Interviewer: What is the target?

Designer: An immunity protein 35 domain-containing protein from Hyphomicrobiales, possibly just one domain of it. The site is mostly loops, with some helix and strand alongside.

Interviewer: The target sequence is: MDVHNAAEAETIFRTKFLSTLKHDFVVLETQEHDFGWVFLYTTRRYVETKDPSTLVPGSGPVVVLRNGDVVPLTTSAPPDMAIAAFEADWRKAQGR

The starting design, a 64-residue minibinder, is: SRYIVRFWAGLEEFEFEAEVDGTDIIITIDDNTVLEGTLNGNTVRYEMDGAPYEFDVPLTRIPQ

Predicted structure:
């Protein structure tokens, strides 16, 4: 399956990834890259309250590849670093 | 043993204290809230509102 734009990628993110989780999440940022799209997200409750008790730890960046695969990234590094590490691995796997 | 746990959620970094006893971990979020889970390597598994979650977290030991 080919993913053609951010709207399709977000539908995949919501239906393949967020739907498996119980809490109500909102997208904070969407980034387009050569490999696909990255979604940064958190709970609606945290956006509204800024109360850390409303967080769901493990809400790291999520990649939707252009083939529709979904790859959650680590929460142990800043999002920019986690995304950059993923891109480097992806380029290496591409043979470039 | 007592640890600092640091992780990113959304666009922000968070830092909390944790107590580890064997495979049991308790992370203190605030005065009224703790997150209880099971530690396996650098991965914490926990439940929130009856749903299972997990995340990777580096643990930094707090010296006595």
């Amino acid at each position: 399956m080919d993913v053609h734009n951010a709207a399709e990628a977000e539908t995949i993110f919501r239906t393949k990834f967020l739907s498996t989780l119980k809490h109500d999440f909102v997208v904070l940022e969407t980034q387009e890259h050569d490999f696909g799209w990255v979604f940064l997200y958190t709970t609606r409750r945290y956006v509204e309250t800024k109360d850390p008790s409303t967080l769901v730890p493990g809400s790291g960046p999520v990649v939707v590849l252009r083939n529709g695969d979904v790859v959650p990234l680590t929460t142990s590094a800043p999002p920019d670093m986690a995304i950059a590490a993923f891109e480097a691995d992806w380029r290496k796997a591409q043979g470039r | 043993s007592r640890y600092i746990v640091r992780f990113w959620a959304g666009l922000e970094e968070f830092e909390f204290e944790a107590e580890v006893d064997g495979t049991d971990i308790i992370i203190t979020i605030d005065d009224n809230t703790v997150l209880e889970g099971t530690l396996n390597g650098n991965t914490v598994r926990y439940e929130m509102d009856g749903a299972p979650y997990e995340f990777d977290v580096p643990l930094t030991r707090i010296p006595q």

Where do they meet?

Designer: The binder's strands lie against the target loops around His23, Pro57 and Thr75, and the helical residues Tyr46 and Pro52. All structures and binding effects here are computed predictions, with no experimental measurements behind them.

Interviewer: Substitutions are always in the binder, and the partners we name belong to the target. Glu12 forms a salt bridge with Lys50, while Asp49 and Tyr53 hydrogen-bond to Lys22 and His23. Suppose someone changes glutamate 12 to arginine, aspartate 49 to glycine and tyrosine 53 to phenylalanine. Would that be an upgrade?

Designer: No, a large predicted downgrade. Phe53 keeps the nonpolar contacts, but the salt bridge and those hydrogen bonds disappear. Losing so much polar pairing probably hurts, though no single substitution can be blamed.

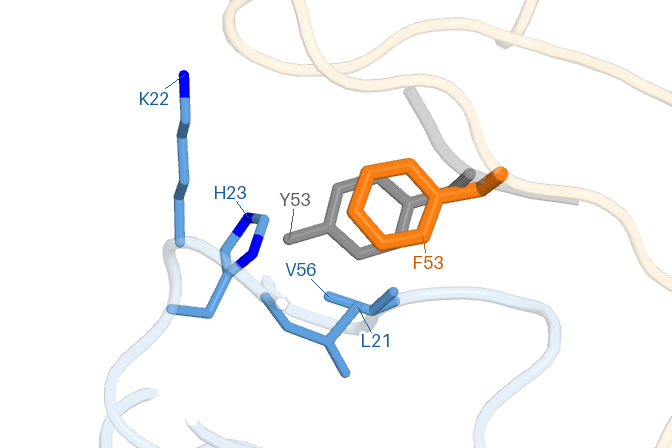
Tyrosine 53 to phenylalanine near target Leu21, Lys22, His23 and Val56, with the old side chain gray, the new one orange and target residues blue. These views use one predicted model apiece and draw its polar contacts as dashes; a bond that most other predictions lack is treated as absent in the text.

Interviewer: Trp8 covers Ala77 through Pro79. Its backbone and that of Asp56 bond to Thr75, and Gly10's bonds to Ser59. Is tryptophan 8 to phenylalanine, with glycine 10 to glutamine and aspartate 56 to histidine, an upgrade?

Designer: No, a steep downgrade in the prediction. This mutant has no reliable placement on the target, so its contacts cannot tell us why.

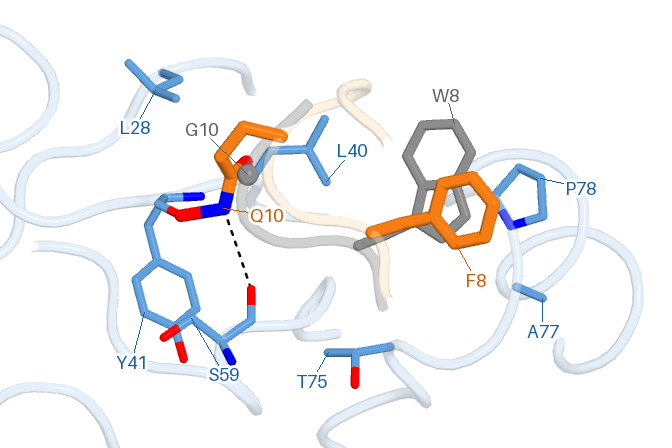
Tryptophan 8 to phenylalanine and glycine 10 to glutamine, with target Leu28, Ser59, Thr75, Ala77 and Pro78.

Interviewer: Phe7 rests on Pro57, Tyr53 sits among Leu21, His23 and Val56, and Glu54 only grazes Pro57 and Gly58. Give a verdict on phenylalanine 7 to glutamine, tyrosine 53 to arginine and glutamate 54 to alanine: tighter, looser or the same?

Designer: Much looser, as modelled. Again the binding position is uncertain. Replacing aromatic rings with polar chains may suit these largely nonpolar partners poorly.

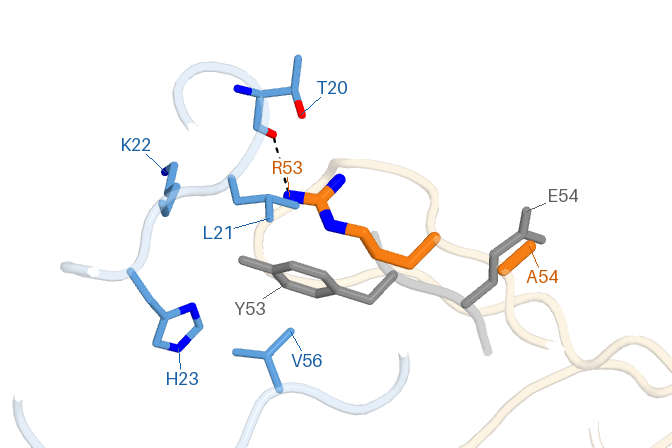
Tyrosine 53 to arginine and glutamate 54 to alanine, near target Leu21, Lys22, His23 and Val56.

Interviewer: Phe16 lies against Pro52. What verdict would you give phenylalanine 16 to leucine?

Designer: Unfavourable; predicted binding goes down. Leucine makes no lasting contact with the target. Proline rings stack well against aromatic faces, and leucine probably lacks the reach and flat surface to stand in.

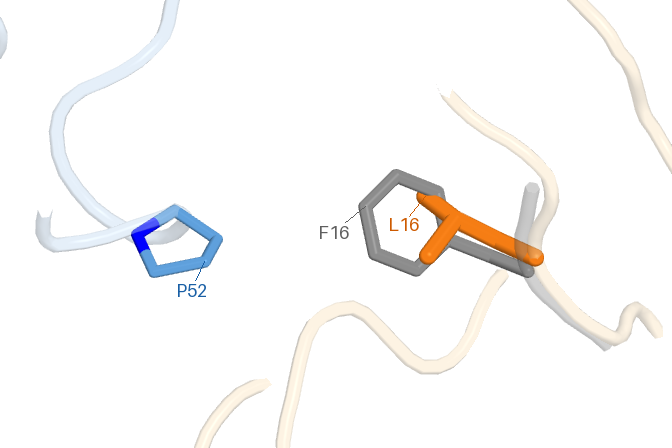
Phenylalanine 16 to leucine beside target Pro52.

Interviewer: Phe14 meets target Tyr46 and Leu55, Leu35 meets Pro57, and Trp8 covers the Pro78 region. Suppose we take tryptophan 8 to phenylalanine, phenylalanine 14 to histidine and leucine 35 to isoleucine. An upgrade?

Designer: No, a predicted downgrade. All three keep their partners, so the local contacts explain little. Elsewhere, binder Asp49 loses its hydrogen bond to His23, and Tyr53 its bond to the Lys22 backbone, which may contribute.

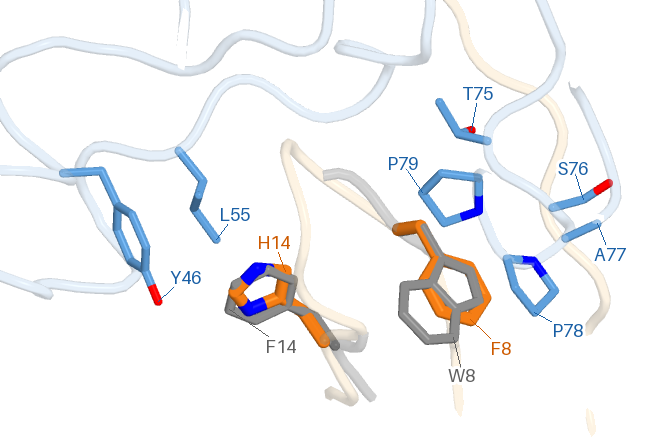
Tryptophan 8 to phenylalanine and phenylalanine 14 to histidine, with target Tyr46, Leu55 and Thr75 through Pro79.

Interviewer: Thr33 touches Ser53, while Phe7 and Phe16 lie on Pro57 and Pro52. Is phenylalanine 7 to tryptophan, phenylalanine 16 to proline and threonine 33 to tyrosine an upgrade?

Designer: No, the model gives a downgrade. Trp7 stays on Pro57, and Tyr33 adds contact with Pro52 and a bond to the Leu55 backbone. But position 16 again leaves the target, and binder Gly10's backbone bond and Glu12's salt bridge go. Proline may also disturb its strand.

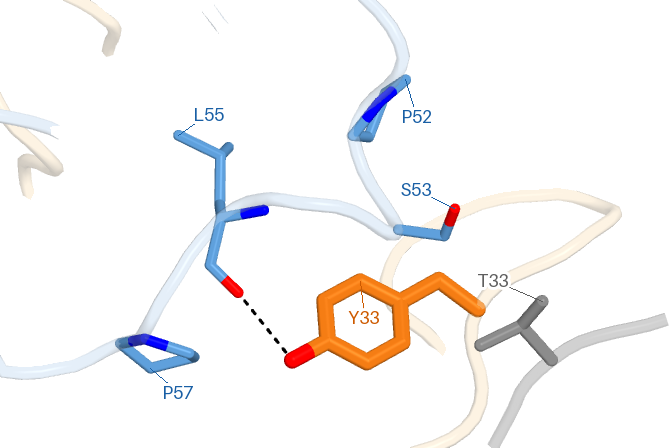
Threonine 33 to tyrosine, with target Pro52, Ser53, Leu55 and Pro57.

Interviewer: Phe7 is on Pro57, Phe14 on target Tyr46 and Leu55, and Tyr53 bonds to Lys22 and His23. Tighter, looser or the same for phenylalanine 7 to methionine, phenylalanine 14 to tryptophan and tyrosine 53 to tryptophan?

Designer: Far looser, by prediction. Met7 holds Pro57 and Trp14 reaches Pro52, but Trp53 gives up tyrosine's hydrogen bonds. Binder Trp8 and Gly10 also lose their backbone pairing, so the larger rings may be shifting the fit.

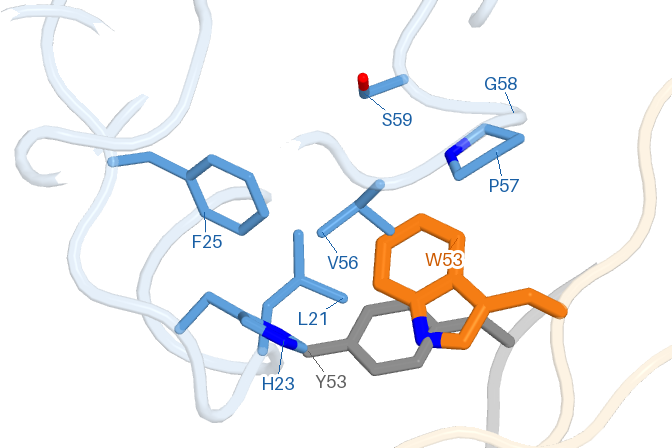
Tyrosine 53 to tryptophan, with target Leu21, His23, Phe25, Val56 and Gly58.

Interviewer: Ala9 just brushes Leu55 and Ser59. What is your verdict on alanine 9 to aspartate?

Designer: Favourable; predicted binding goes up, and this mutant becomes the current lead. Asp9 hydrogen-bonds to Thr42 and the backbone of Gly58 and Ser59. A short carboxylate is well suited to accepting bonds from a loop's amides and a nearby hydroxyl, which a methyl group cannot do. That probably explains the gain.

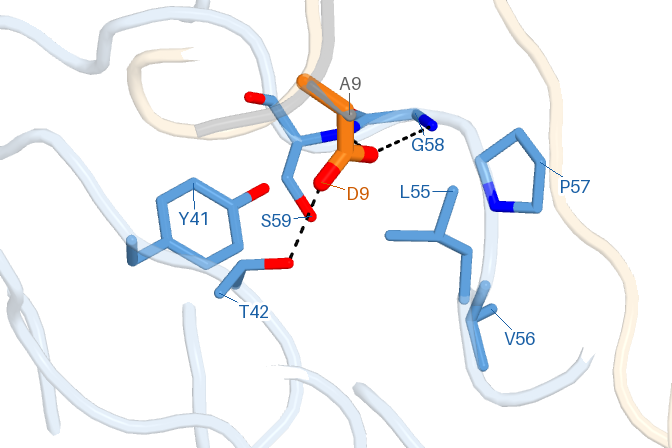
Alanine 9 to aspartate, with target Thr42, Leu55, Gly58 and Ser59.

Interviewer: Leu11 contacts Leu28 and Leu40, Asn32 has no regular partner, and Pro58 touches Ser76. Suppose we add leucine 11 to glycine, asparagine 32 to arginine and proline 58 to valine. Would binding improve?

Designer: Yes, a large predicted upgrade, and all three carry forward in the current lead. The contacts hardly explain it. Gly11 only skims Pro79, Arg32 stays off the target, and Val58 remains on Ser76, now joined by binder Asp56. Glu12 even loses its salt bridge. Glycine might ease the turn, or valine favour the strand, but neither is tested alone.

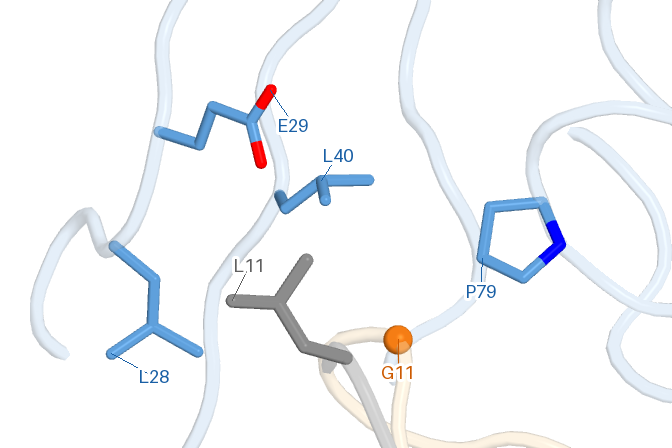
Leucine 11 to glycine, with target Leu28, Glu29, Leu40 and Pro79.

Interviewer: Trp8 now spans Ser76 through Pro79, Asp9 bonds to Thr42 and the Gly58 loop, and Ala51 touches Lys22. Is tryptophan 8 to serine, aspartate 9 to glutamine and alanine 51 to tryptophan an upgrade?

Designer: No, a major computed downgrade. Ser8 bonds to the Ala77 backbone but leaves the prolines uncovered. Gln9 still bonds to the loop but misses Thr42, and Trp51 adds Leu21. The new contacts apparently cannot repay the losses.

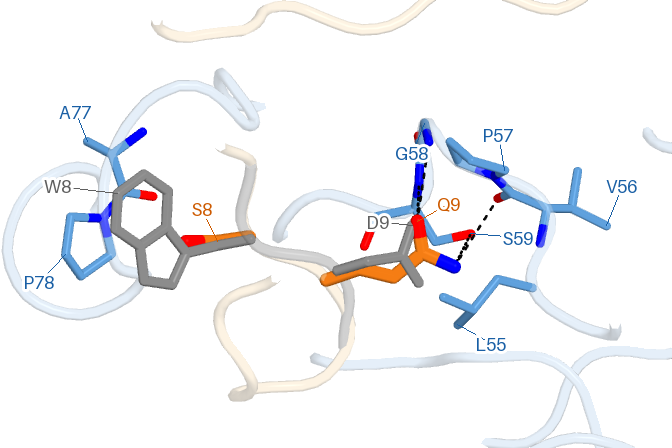
Aspartate 9 to glutamine and tryptophan 8 to serine, with target Val56, Gly58, Ser59, Ala77 and Pro78.

Interviewer: The binder's own Tyr46 lies against Pro57 and hydrogen-bonds to its backbone. Tighter, looser or the same for tyrosine 46 to glycine?

Designer: Looser, in the model. Glycine offers neither interaction. Binder Met48 and Tyr53 pick up contact with Pro57 while Phe7 loses it, suggesting the tyrosine also helps position its neighbours.

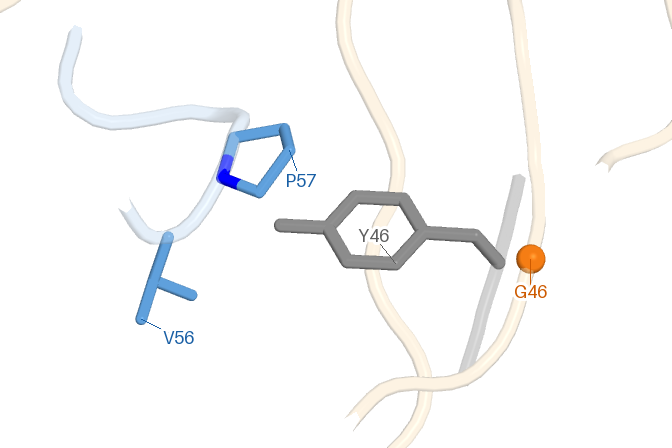
Tyrosine 46 to glycine beside target Val56 and Pro57.

Interviewer: Ile29 touches Pro52 and Ser53. How would you judge isoleucine 29 to valine?

Designer: Neutral; predicted binding is about flat, and the current lead keeps isoleucine. Valine reaches both partners, so the extra carbon seems dispensable, even though binder Leu35 slips off Pro57.

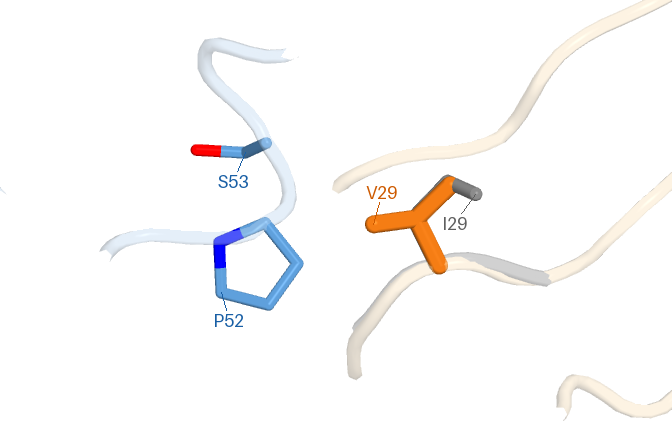
Isoleucine 29 to valine beside target Pro52 and Ser53.

Interviewer: Phe7 meets Pro57 and Thr75, Gly10 pairs with the Ser59 backbone, and Val57 grazes Ser76. Suppose someone makes phenylalanine 7 to alanine, glycine 10 to valine and valine 57 to glutamine. An upgrade?

Designer: No, a large downgrade is expected. Ala7 loses Pro57, and Gln57 remains marginal. Val10 trades the backbone bond for contact with target Leu28, Thr42 and Tyr46, while binder Asp9 loses its bonds to Thr42 and the loop backbone. A side chain at position 10 may crowd that arrangement.

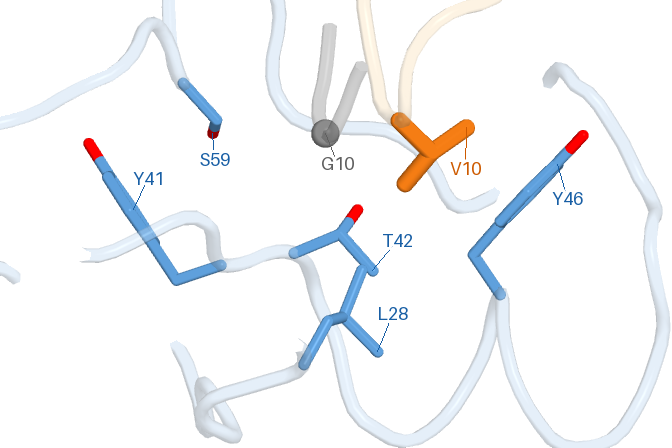
Glycine 10 to valine, with target Leu28, Tyr41, Thr42, Tyr46 and Ser59.

Interviewer: Leu35 rests against Pro57. Is leucine 35 to methionine an upgrade?

Designer: No, more of a sidegrade in the prediction, so leucine stays. Methionine makes the same contact, presumably because it is similarly sized and nonpolar.

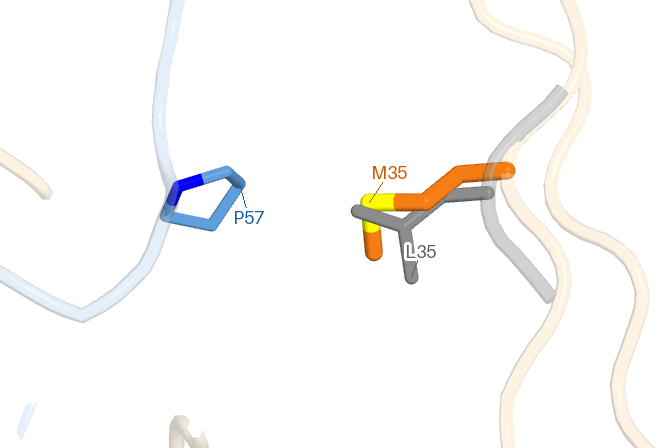
Leucine 35 to methionine beside target Pro57.

Interviewer: Phe7 and Phe55 both touch Pro57 and Thr75, and Asp30 sits near the like-charged Asp51. Your verdict on phenylalanine 7 to methionine, aspartate 30 to methionine and phenylalanine 55 to tyrosine?

Designer: Much looser predicted binding. Met30 removes the like-charge pairing and reaches Pro52, but Met7 and Tyr55 both lose Thr75, and binder Asp9 loses Thr42. Those losses may outweigh any electrostatic relief.

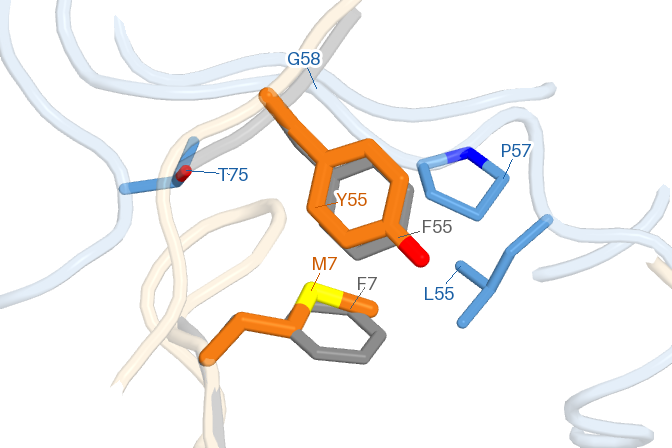
Phenylalanine 55 to tyrosine and phenylalanine 7 to methionine, with target Leu55, Pro57, Gly58 and Thr75.

Interviewer: Binder Tyr46 still gives Pro57 a ring and a hydrogen bond. What verdict would you give tyrosine 46 to arginine?

Designer: Strongly unfavourable; modelled binding drops sharply. Arginine finds no stable partner, and binder Asp9 and Tyr53 lose bonds to the Gly58 and His23 backbones. As with glycine, the missing ring and hydroxyl probably matter, and a charge among nonpolar neighbours may add to the cost.

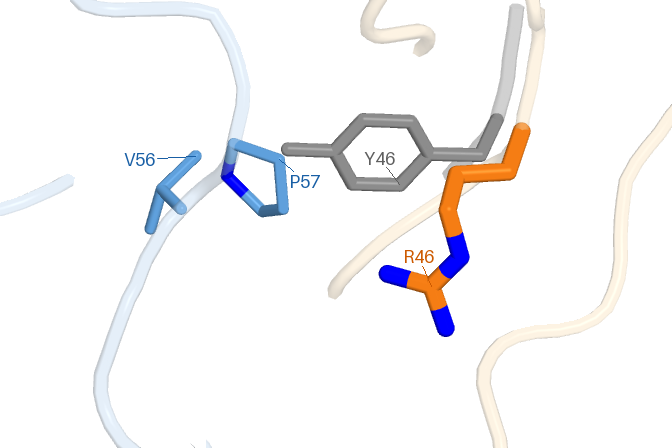
Tyrosine 46 to arginine beside target Val56 and Pro57.

Interviewer: Which design comes out best overall?

Designer: The one combining alanine 9 to aspartate, leucine 11 to glycine, asparagine 32 to arginine and proline 58 to valine. It is predicted to bind far better than the start, with a confidently modelled interface.

Its sequence is: SRYIVRFWDGGEEFEFEAEVDGTDIIITIDDRTVLEGTLNGNTVRYEMDGAPYEFDVVLTRIPQ

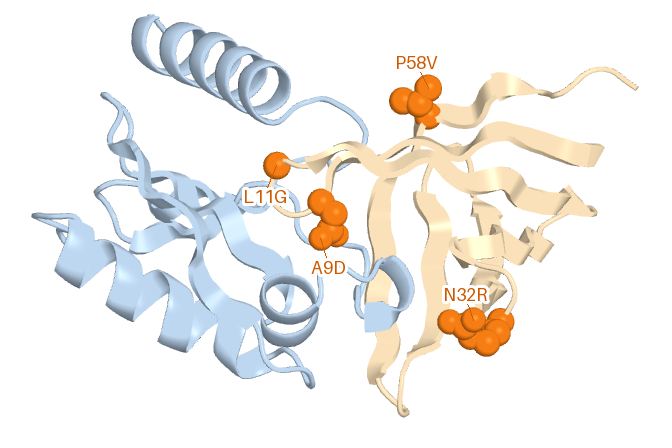
The final complex, with the target pale blue, the binder pale orange and the side chains that differ from the start as orange spheres.

Interviewer: So what does this target want from a binder?

Designer: The predictions favour aromatic rings against its prolines. The clearest cases are binder Tyr46 on Pro57 and Phe16 on Pro52, with support from mixed mutants for Phe7 and Phe55 around Pro57, and Trp8 over Pro78 and Pro79. They favour aspartate at position 9, bonding to Thr42 and the Gly58 loop, and seemingly glycine at 10 and the hydrogen bonds of Asp49 and Tyr53 to Lys22 and His23. Gly11, Arg32 and Val58 are favoured as a set, while positions 29 and 35 tolerate a similar nonpolar side chain. They argue against removing the rings at 16 and 46, and against gaining new contacts at the expense of the hydrogen bonds to the target's loops.